Designing a minibinder for a Roadblock/LAMTOR2 domain protein

The starting design is a 64-residue minibinder set against a Roadblock/LAMTOR2 domain-containing protein from Nitrospirota. All structures and binding outcomes here are computed predictions, not laboratory measurements.

Target: METQGAVGAIFLDREGEEIAHYTSLSGDEMKLMGAHYGIVWLEIEAMVSRHLAASAAEAIFAAEKGICLMRPVQKEYMVLLLVNPSEGIGQARRWLRWAAAEIQKEI

Starting binder: MSKQDKEILEFLESNEPPIAVLDENGEDFDLDDEAYQELKDIYEKKIKPFASKLYLVVEEDEDN

Backbone model:
């Protein structure tokens, strides 16, 4: 129930290239979304750095059919999670935080 | 179910652009007018158009 709204997750390098994914979408569509939203993350992070002299740790934004959640893994990687929630995003956020931490341990 | 998570969803539904950018503590950044305009431009140019494309793909997969 708590993760039933998940559409897909993708782990990306700083150039937006996929390292791994888990999705009910086709792999090509997940790669396209990952590359695009990876660029969006980099633009948001750069904006926070320029205007606030800070580092963004999470971005959550609404798309027409779902919600995209992103977290960095150190400076070199990022994890994106797409969900289609009708109730809440708490489990998705906890999963994303956990996933980022686990990936960081492996690199 | 957490209160913070409900607040984020309500923010996304009512805010323009519907983007939450958070620090390590889960707190919003206070955006000045220039930062806010940059964020709005990112949404309008990079997220909103792409989300329509994503919408078509997601519905197709539900039938598989």
């Amino acid at each position: 129930m708590e993760t039933q709204g998940a559409v897909g997750a993708i782990f990306l390098d700083r150039e937006g290239e996929e390292i791994a994914h888990y999705t009910s979408l086709s792999g090509d569509e997940m790669k396209l979304m990952g590359a695009h939203y990876g660029i969006v993350w980099l633009e948001i992070e750069a904006m926070v750095s320029r205007h606030l002299a800070a580092s963004a740790a999470e971005a959550i934004f609404a798309a027409e059919k779902g919600i995209c959640l992103m977290r960095p893994v150190q400076k070199e990687y990022m994890v994106l999670l797409l969900v289609n929630p009708s109730e809440g995003i708490g489990q998705a956020r906890r999963w994303l935080r956990w996933a980022a931490a686990e990936i960081q341990k492996e690199i | 179910m957490s209160k913070q998570d409900k607040e984020i969803l309500e923010f996304l539904e009512s805010n323009e652009p519907p983007i939450a950018v958070l620090d390590e503590n889960g707190e919003d950044f206070d955006l000045d007018d220039e930062a806010y305009q940059e964020l709005k431009d990112i949404y309008e140019k990079k997220i909103k158009p792409f989300a329509s494309k994503l919408y078509l793909v997601v519905e197709e997969d539900e039938d598989n």

The binder's first helix rests against target Ile60, Ile89 and Arg93, while its first strand pairs with the target strand running from Ala57 to Ala62. Its second helix and the following loop follow the target helix from His36 to His51. Each trial makes substitutions in the best binder so far, the incumbent. Residues are the binder's unless marked as the target's.

Problem: Estimate whether Ile47 to Ala with Phe50 to His improves, impairs or maintains binding.

Solution: The pair likely maintains it. Ala47, in the second helix, loses target Val40 but keeps Phe61. His50, in the loop, gives up target Leu32 and Met33 but hydrogen-bonds to His36, perhaps offsetting the lost hydrophobic contact.

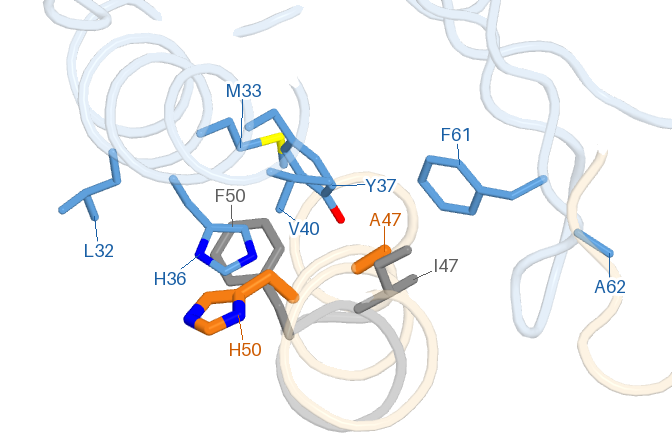
Ile47 to Ala and Phe50 to His near target His36, Tyr37 and Phe61, with old side chains gray, new ones orange and target residues blue. Each close-up shows one of several predicted models, with close polar atoms joined by dashes; the text counts only contacts that most of the models share.

Problem: Claim: Leu9 to Trp with Ile19 to Val makes a better binder. Agree or disagree?

Solution: Disagree; it is predicted to be about equal. In the first helix, Trp9 trades target Ile89 for Pro85, one nonpolar partner for another. Val19, in the first strand, still reaches target Phe61.

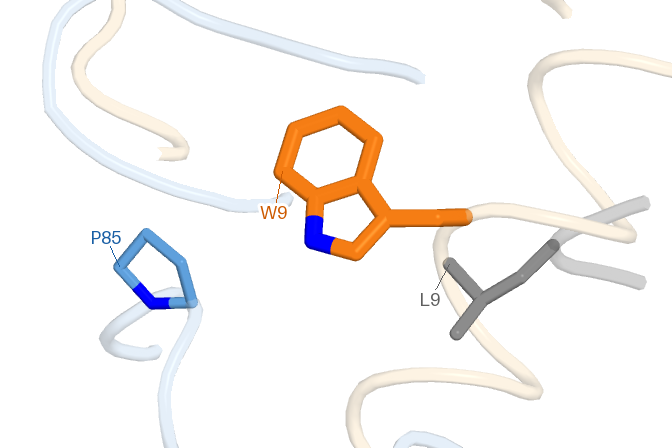
Leu9 to Trp beside target Pro85, with the old binder laid onto the new pose.

Problem: Does Leu12 to Phe with Phe50 to Trp enhance affinity?

Solution: No, predicted affinity is comparable. Phe12 extends the first helix's reach from target Ile60 to Phe61 and Ala62. However, Trp50 retains only target His36, and Asp5 loses its salt bridge to target Arg93, so gains and losses may cancel.

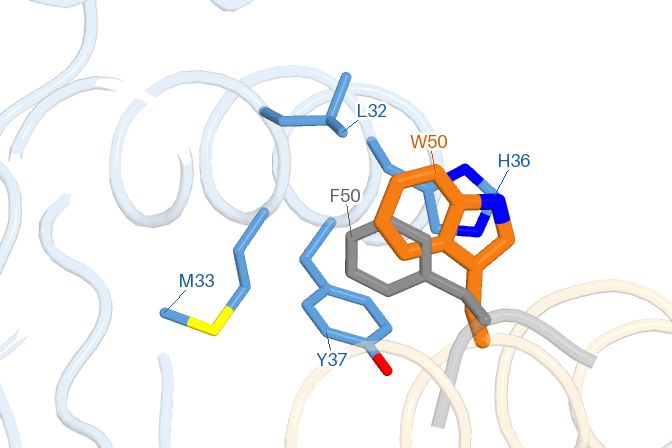
Phe50 to Trp with target Leu32, Met33, His36 and Tyr37.

Problem: Up, down or flat: how does Ala51 to Ser with Asp61 to Met affect binding?

Solution: Flat, in the prediction. Both are loop positions. Ser51 leaves target Ala63, while Met61 settles against target Val7, Gly8, Thr23 and Leu25, where aspartate only grazed Ser24. The added contact brings no net benefit.

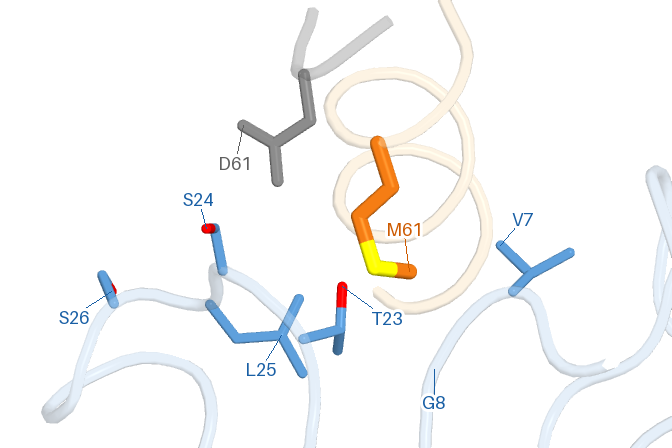
Asp61 to Met near target Val7, Gly8, Thr23 and Leu25.

Problem: Estimate the effect on binding of Ala51 to Met with Val57 to Glu.

Solution: Binding is likely maintained. Met51 meets target Ala63 as alanine does. Glu57, in the second strand, loses valine's hold on target Leu25 and Glu29, suggesting that those contacts matter little.

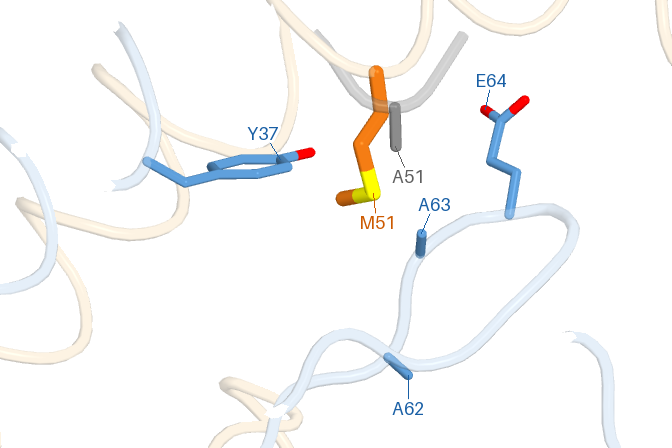
Ala51 to Met beside target Ala62, Ala63 and Glu64.

Problem: Claim: Ile8 to Tyr with Glu24 to Pro beats the incumbent. Agree or disagree?

Solution: Disagree; the two are predicted to bind about equally. Tyr8 keeps target Ile89 but loses Ile60 and Arg93, and the Asp5 salt bridge breaks. Pro24 preserves the loop's contact with target Ala57. The contacts do not explain why these losses are tolerated.

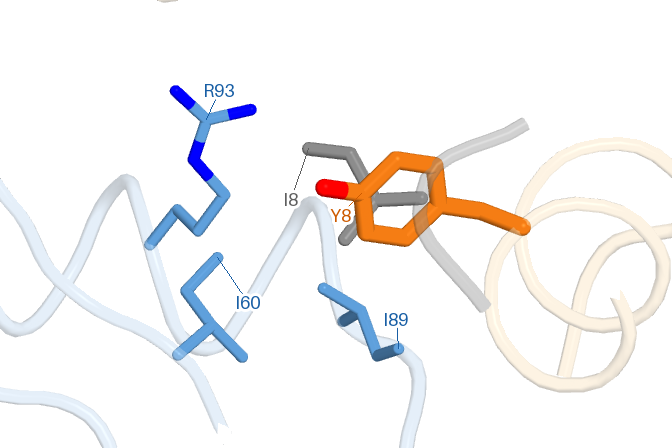
Ile8 to Tyr with target Ile60, Ile89 and Arg93.

Problem: Does Lys46 to Gln with Phe50 to Gln enhance affinity?

Solution: No, computed affinity is comparable. Gln46, in the second helix, loses the salt bridge to target Glu43 but stays against His36 and gains Val40. Gln50 touches only target His36. Neither the charge nor the ring appears essential here.

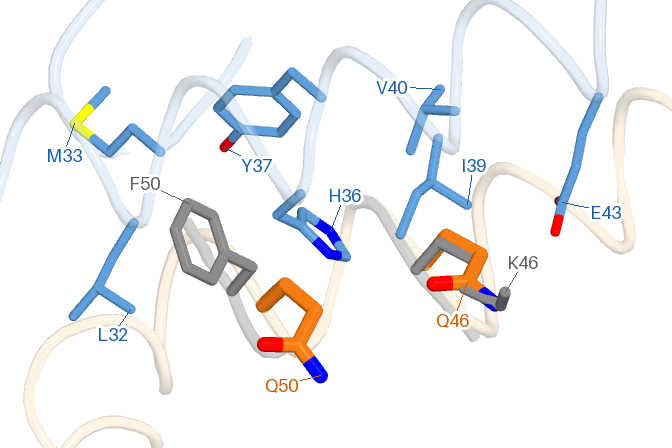
Lys46 to Gln and Phe50 to Gln near target His36, Val40 and Glu43.

Problem: Up, down or flat: how does Lys46 to Tyr with Asp61 to Asn affect binding?

Solution: Up, by a large predicted margin, and this variant becomes the incumbent. Tyr46 replaces the salt bridge with a broad ring against target Ile39 and Glu43. Asn61, whose neutral amide can both donate and accept hydrogen bonds, bonds to target Ala53 and Ser55, far from aspartate's faint contact with Ser24.

The binder also repositions. Its first strand lets go of target Phe61 and Ala62, and its second strand takes over the pairing, with Ser52 bonding to target Ala62. This arrangement may account for the gain, but neither substitution can be credited alone.

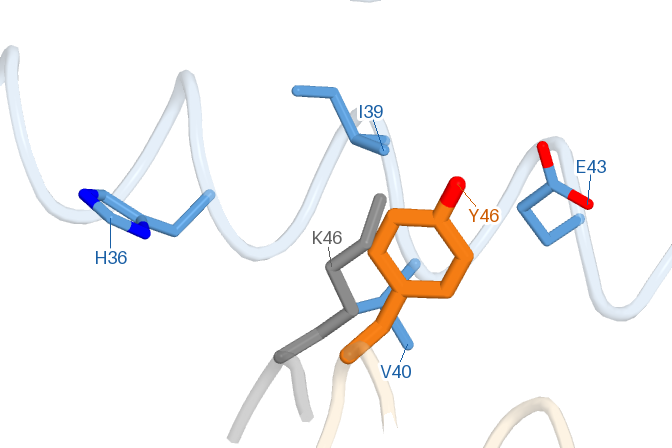
Lys46 to Tyr with target His36, Ile39, Val40 and Glu43.

Problem: Estimate whether Asp5 to Asn with Leu54 to Phe improves, impairs or maintains binding.

Solution: The pair likely impairs it. Asn5 reduces the salt bridge with target Arg93 to a hydrogen bond. Phe54 meets target Ile44 and Phe61 as leucine does, but neighboring Lys53 loses contact with target Ala62. The lost charge or the bulkier ring could be responsible.

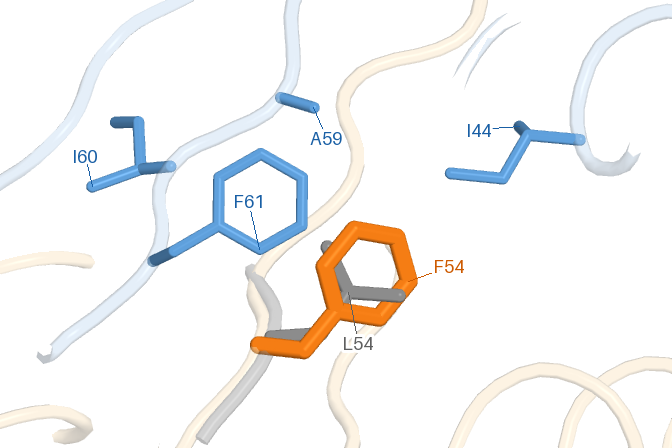
Leu54 to Phe near target Ile44 and Phe61.

Problem: Claim: Glu38 to His with Val57 to Ile makes a better binder. Agree or disagree?

Solution: Agree, it is predicted to bind better, and it becomes the incumbent, keeping Tyr46 and Asn61. In the second helix, His38 gives up a salt bridge to target Arg50 but keeps the hydrogen bond to His51 and now lies against that ring as well as Met47. Ile57, branched like valine and well suited to a strand, retains the backbone bonds to target Ala57 and Glu58. Tyr55 gains target Ile60. A closer fit at either site may explain the improvement.

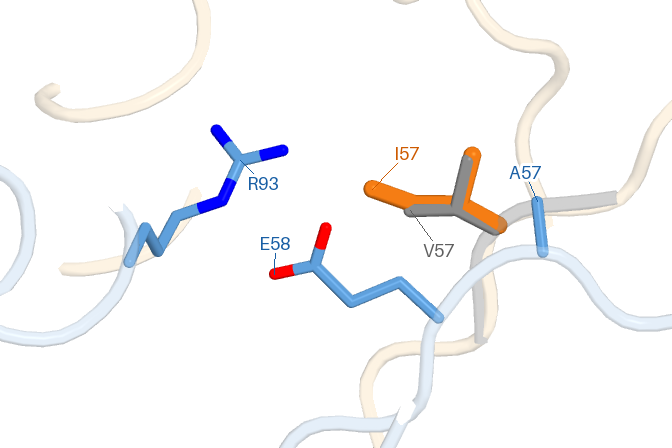
Val57 to Ile with target Ala57, Glu58 and Arg93.

Problem: Does Leu31 to Ile with Ala35 to Gly enhance affinity?

Solution: No, predicted affinity is greatly diminished. Ile31, in a loop, only brushes target Leu52, and Gly35 lacks the methyl group that rests on target His51. The binder moves, and Ser52 loses its backbone bond to target Ala62. Glycine may also destabilize the second helix.

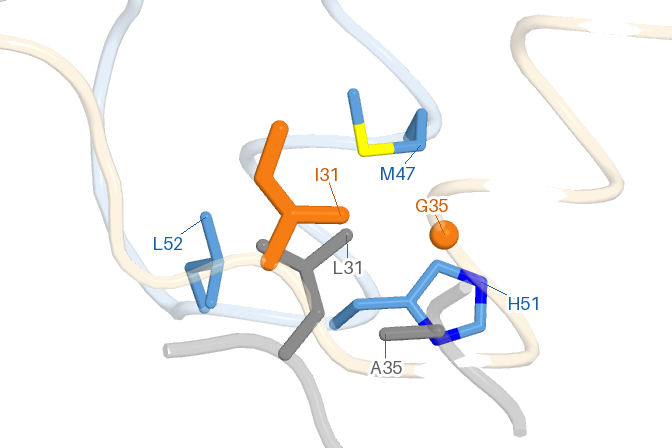
Leu31 to Ile and Ala35 to Gly with target Met47, His51 and Leu52.

Problem: Up, down or flat: how does Gln4 to Trp with Ile42 to Ala affect binding?

Solution: Sharply down, in the prediction. Trp4, like glutamine, only skims target Arg93. Ile42 sits against target Glu43, Ile44 and Met47, which alanine is too short to reach. Emptying this largely hydrophobic site is the likelier cause.

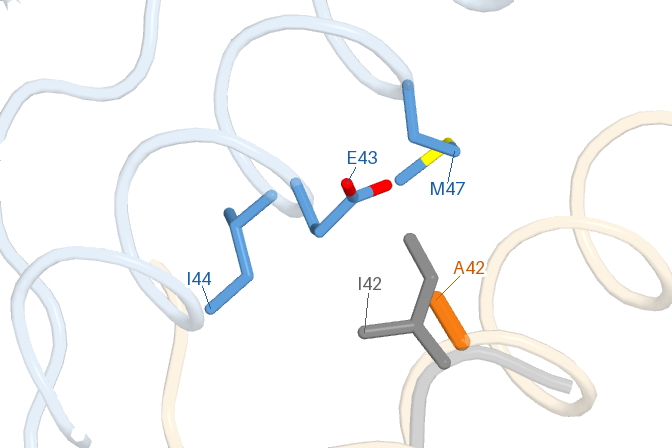
Ile42 to Ala with target Glu43, Ile44 and Met47.

Problem: Estimate the effect on binding of Phe29 to Ile with Ile57 to Tyr.

Solution: Binding is likely impaired, and severely. Ile29, in a loop, trades target Leu52 for Ala56. Tyr57 loses the backbone bonds to target Ala57 and Glu58 as the binder moves, and His38 no longer bonds to target His51. Disrupted strand pairing is a plausible cause. The earlier tolerance of glutamate at 57 belongs to the starting pose, where this position lies elsewhere.

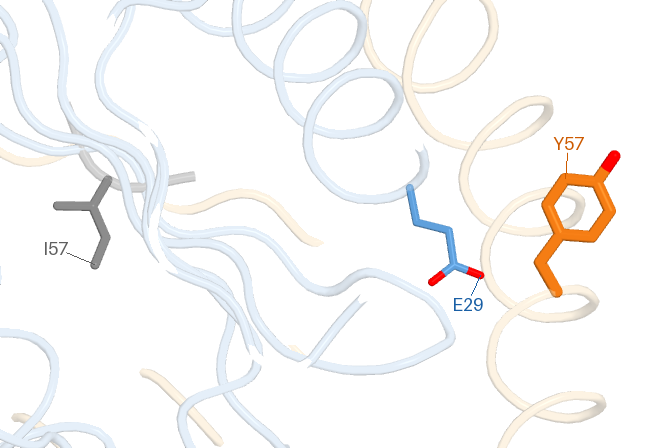
Ile57 to Tyr near target Glu29, with the old binder laid onto the new pose.

Problem: Claim: Asp30 to Pro with Phe50 to Leu beats the incumbent. Agree or disagree?

Solution: Disagree; it is predicted to bind far worse. In the incumbent, Asp30 grazes target Leu52 and Phe50 leans on target His36. The variant cannot be placed reliably, so contacts offer no explanation. Proline might distort its loop, but the leucine cannot be ruled out.

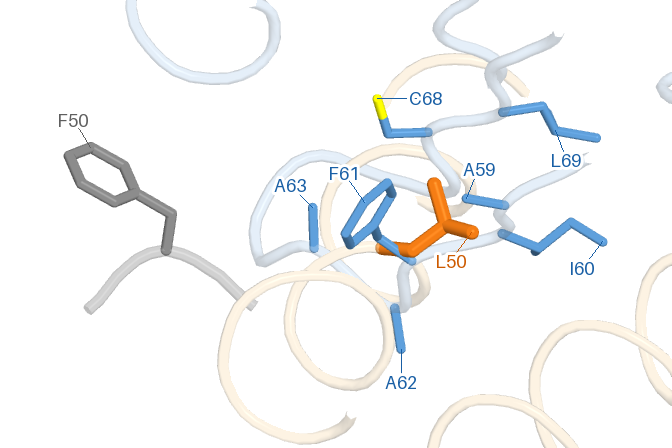
Phe50 to Leu near target Phe61, Ala62 and Ala63, with the variant laid onto the earlier design's pose.

Problem: Does Tyr46 to Gly with Glu60 to Asp enhance affinity?

Solution: No, predicted affinity is diminished. Gly46 has a backbone bond to target His36, as Tyr46 does, but no side chain to cover target Ile39 and Glu43. Ile42 also loses target Met47. Position 60 stays marginal to target Ala53 and Ala54, so the missing ring is the likelier cause.

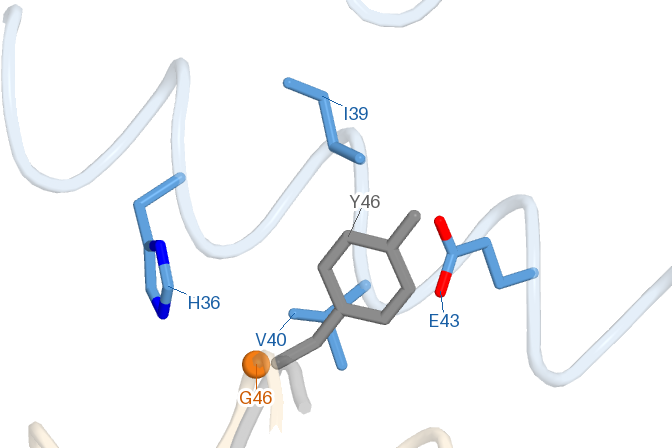
Tyr46 to Gly with target His36, Ile39, Val40 and Glu43.

Problem: Up, down or flat: how does Ile42 to Tyr with Val58 to Asp affect binding?

Solution: Down, with a large predicted loss. Tyr42 meets target Val40 and Glu43 but leaves Ile44 and Met47. Asp58 puts a charge where valine touches hydrophobic target Val48, and loses that contact. The binder docks differently, and either substitution could be the reason.

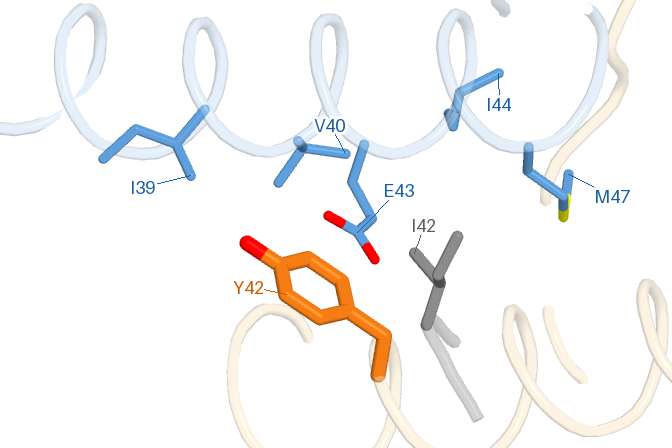
Ile42 to Tyr near target Val40, Glu43, Ile44 and Met47.

The best design overall carries Glu38 to His, Lys46 to Tyr, Val57 to Ile and Asp61 to Asn. It is predicted to bind far better than the start, with a confidently modelled interface.

Final binder: MSKQDKEILEFLESNEPPIAVLDENGEDFDLDDEAYQHLKDIYEKYIKPFASKLYLIVEENEDN

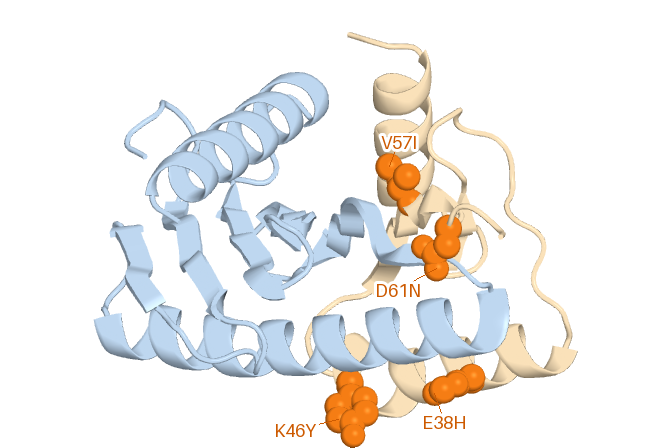
The final complex, with the target pale blue, the binder pale orange and side chains that differ from the start as orange spheres.

The predictions favor a binder that pairs a strand with the target's edge from Ala53 to Ala62 and lays a helix along the neighboring target helix. Ser52, Lys53, Tyr55, Ile57, Glu59 and Asn61 supply the backbone bonds. A branched hydrophobic residue suits 57, a neutral amide suits 61, and the aliphatic Leu54, Leu56 and Val58 cover target Phe61, Ile44 and Val48.

On the helix, the predictions favor a ring at 46 against target Ile39 and Glu43, a medium-sized hydrophobic side chain at 42 against target Ile44 and Met47, and histidine at 38 with alanine at 35 against target His51. Phe29 and Leu31 cover target Leu52, and an acid at 5 pairs with target Arg93.

They disfavor glycine at 35 or 46, alanine or tyrosine at 42, large rings at 54 or 57, a charge at 58, and proline at 30 together with leucine at 50. Because every substitution comes with a partner, each single-position preference remains an inference.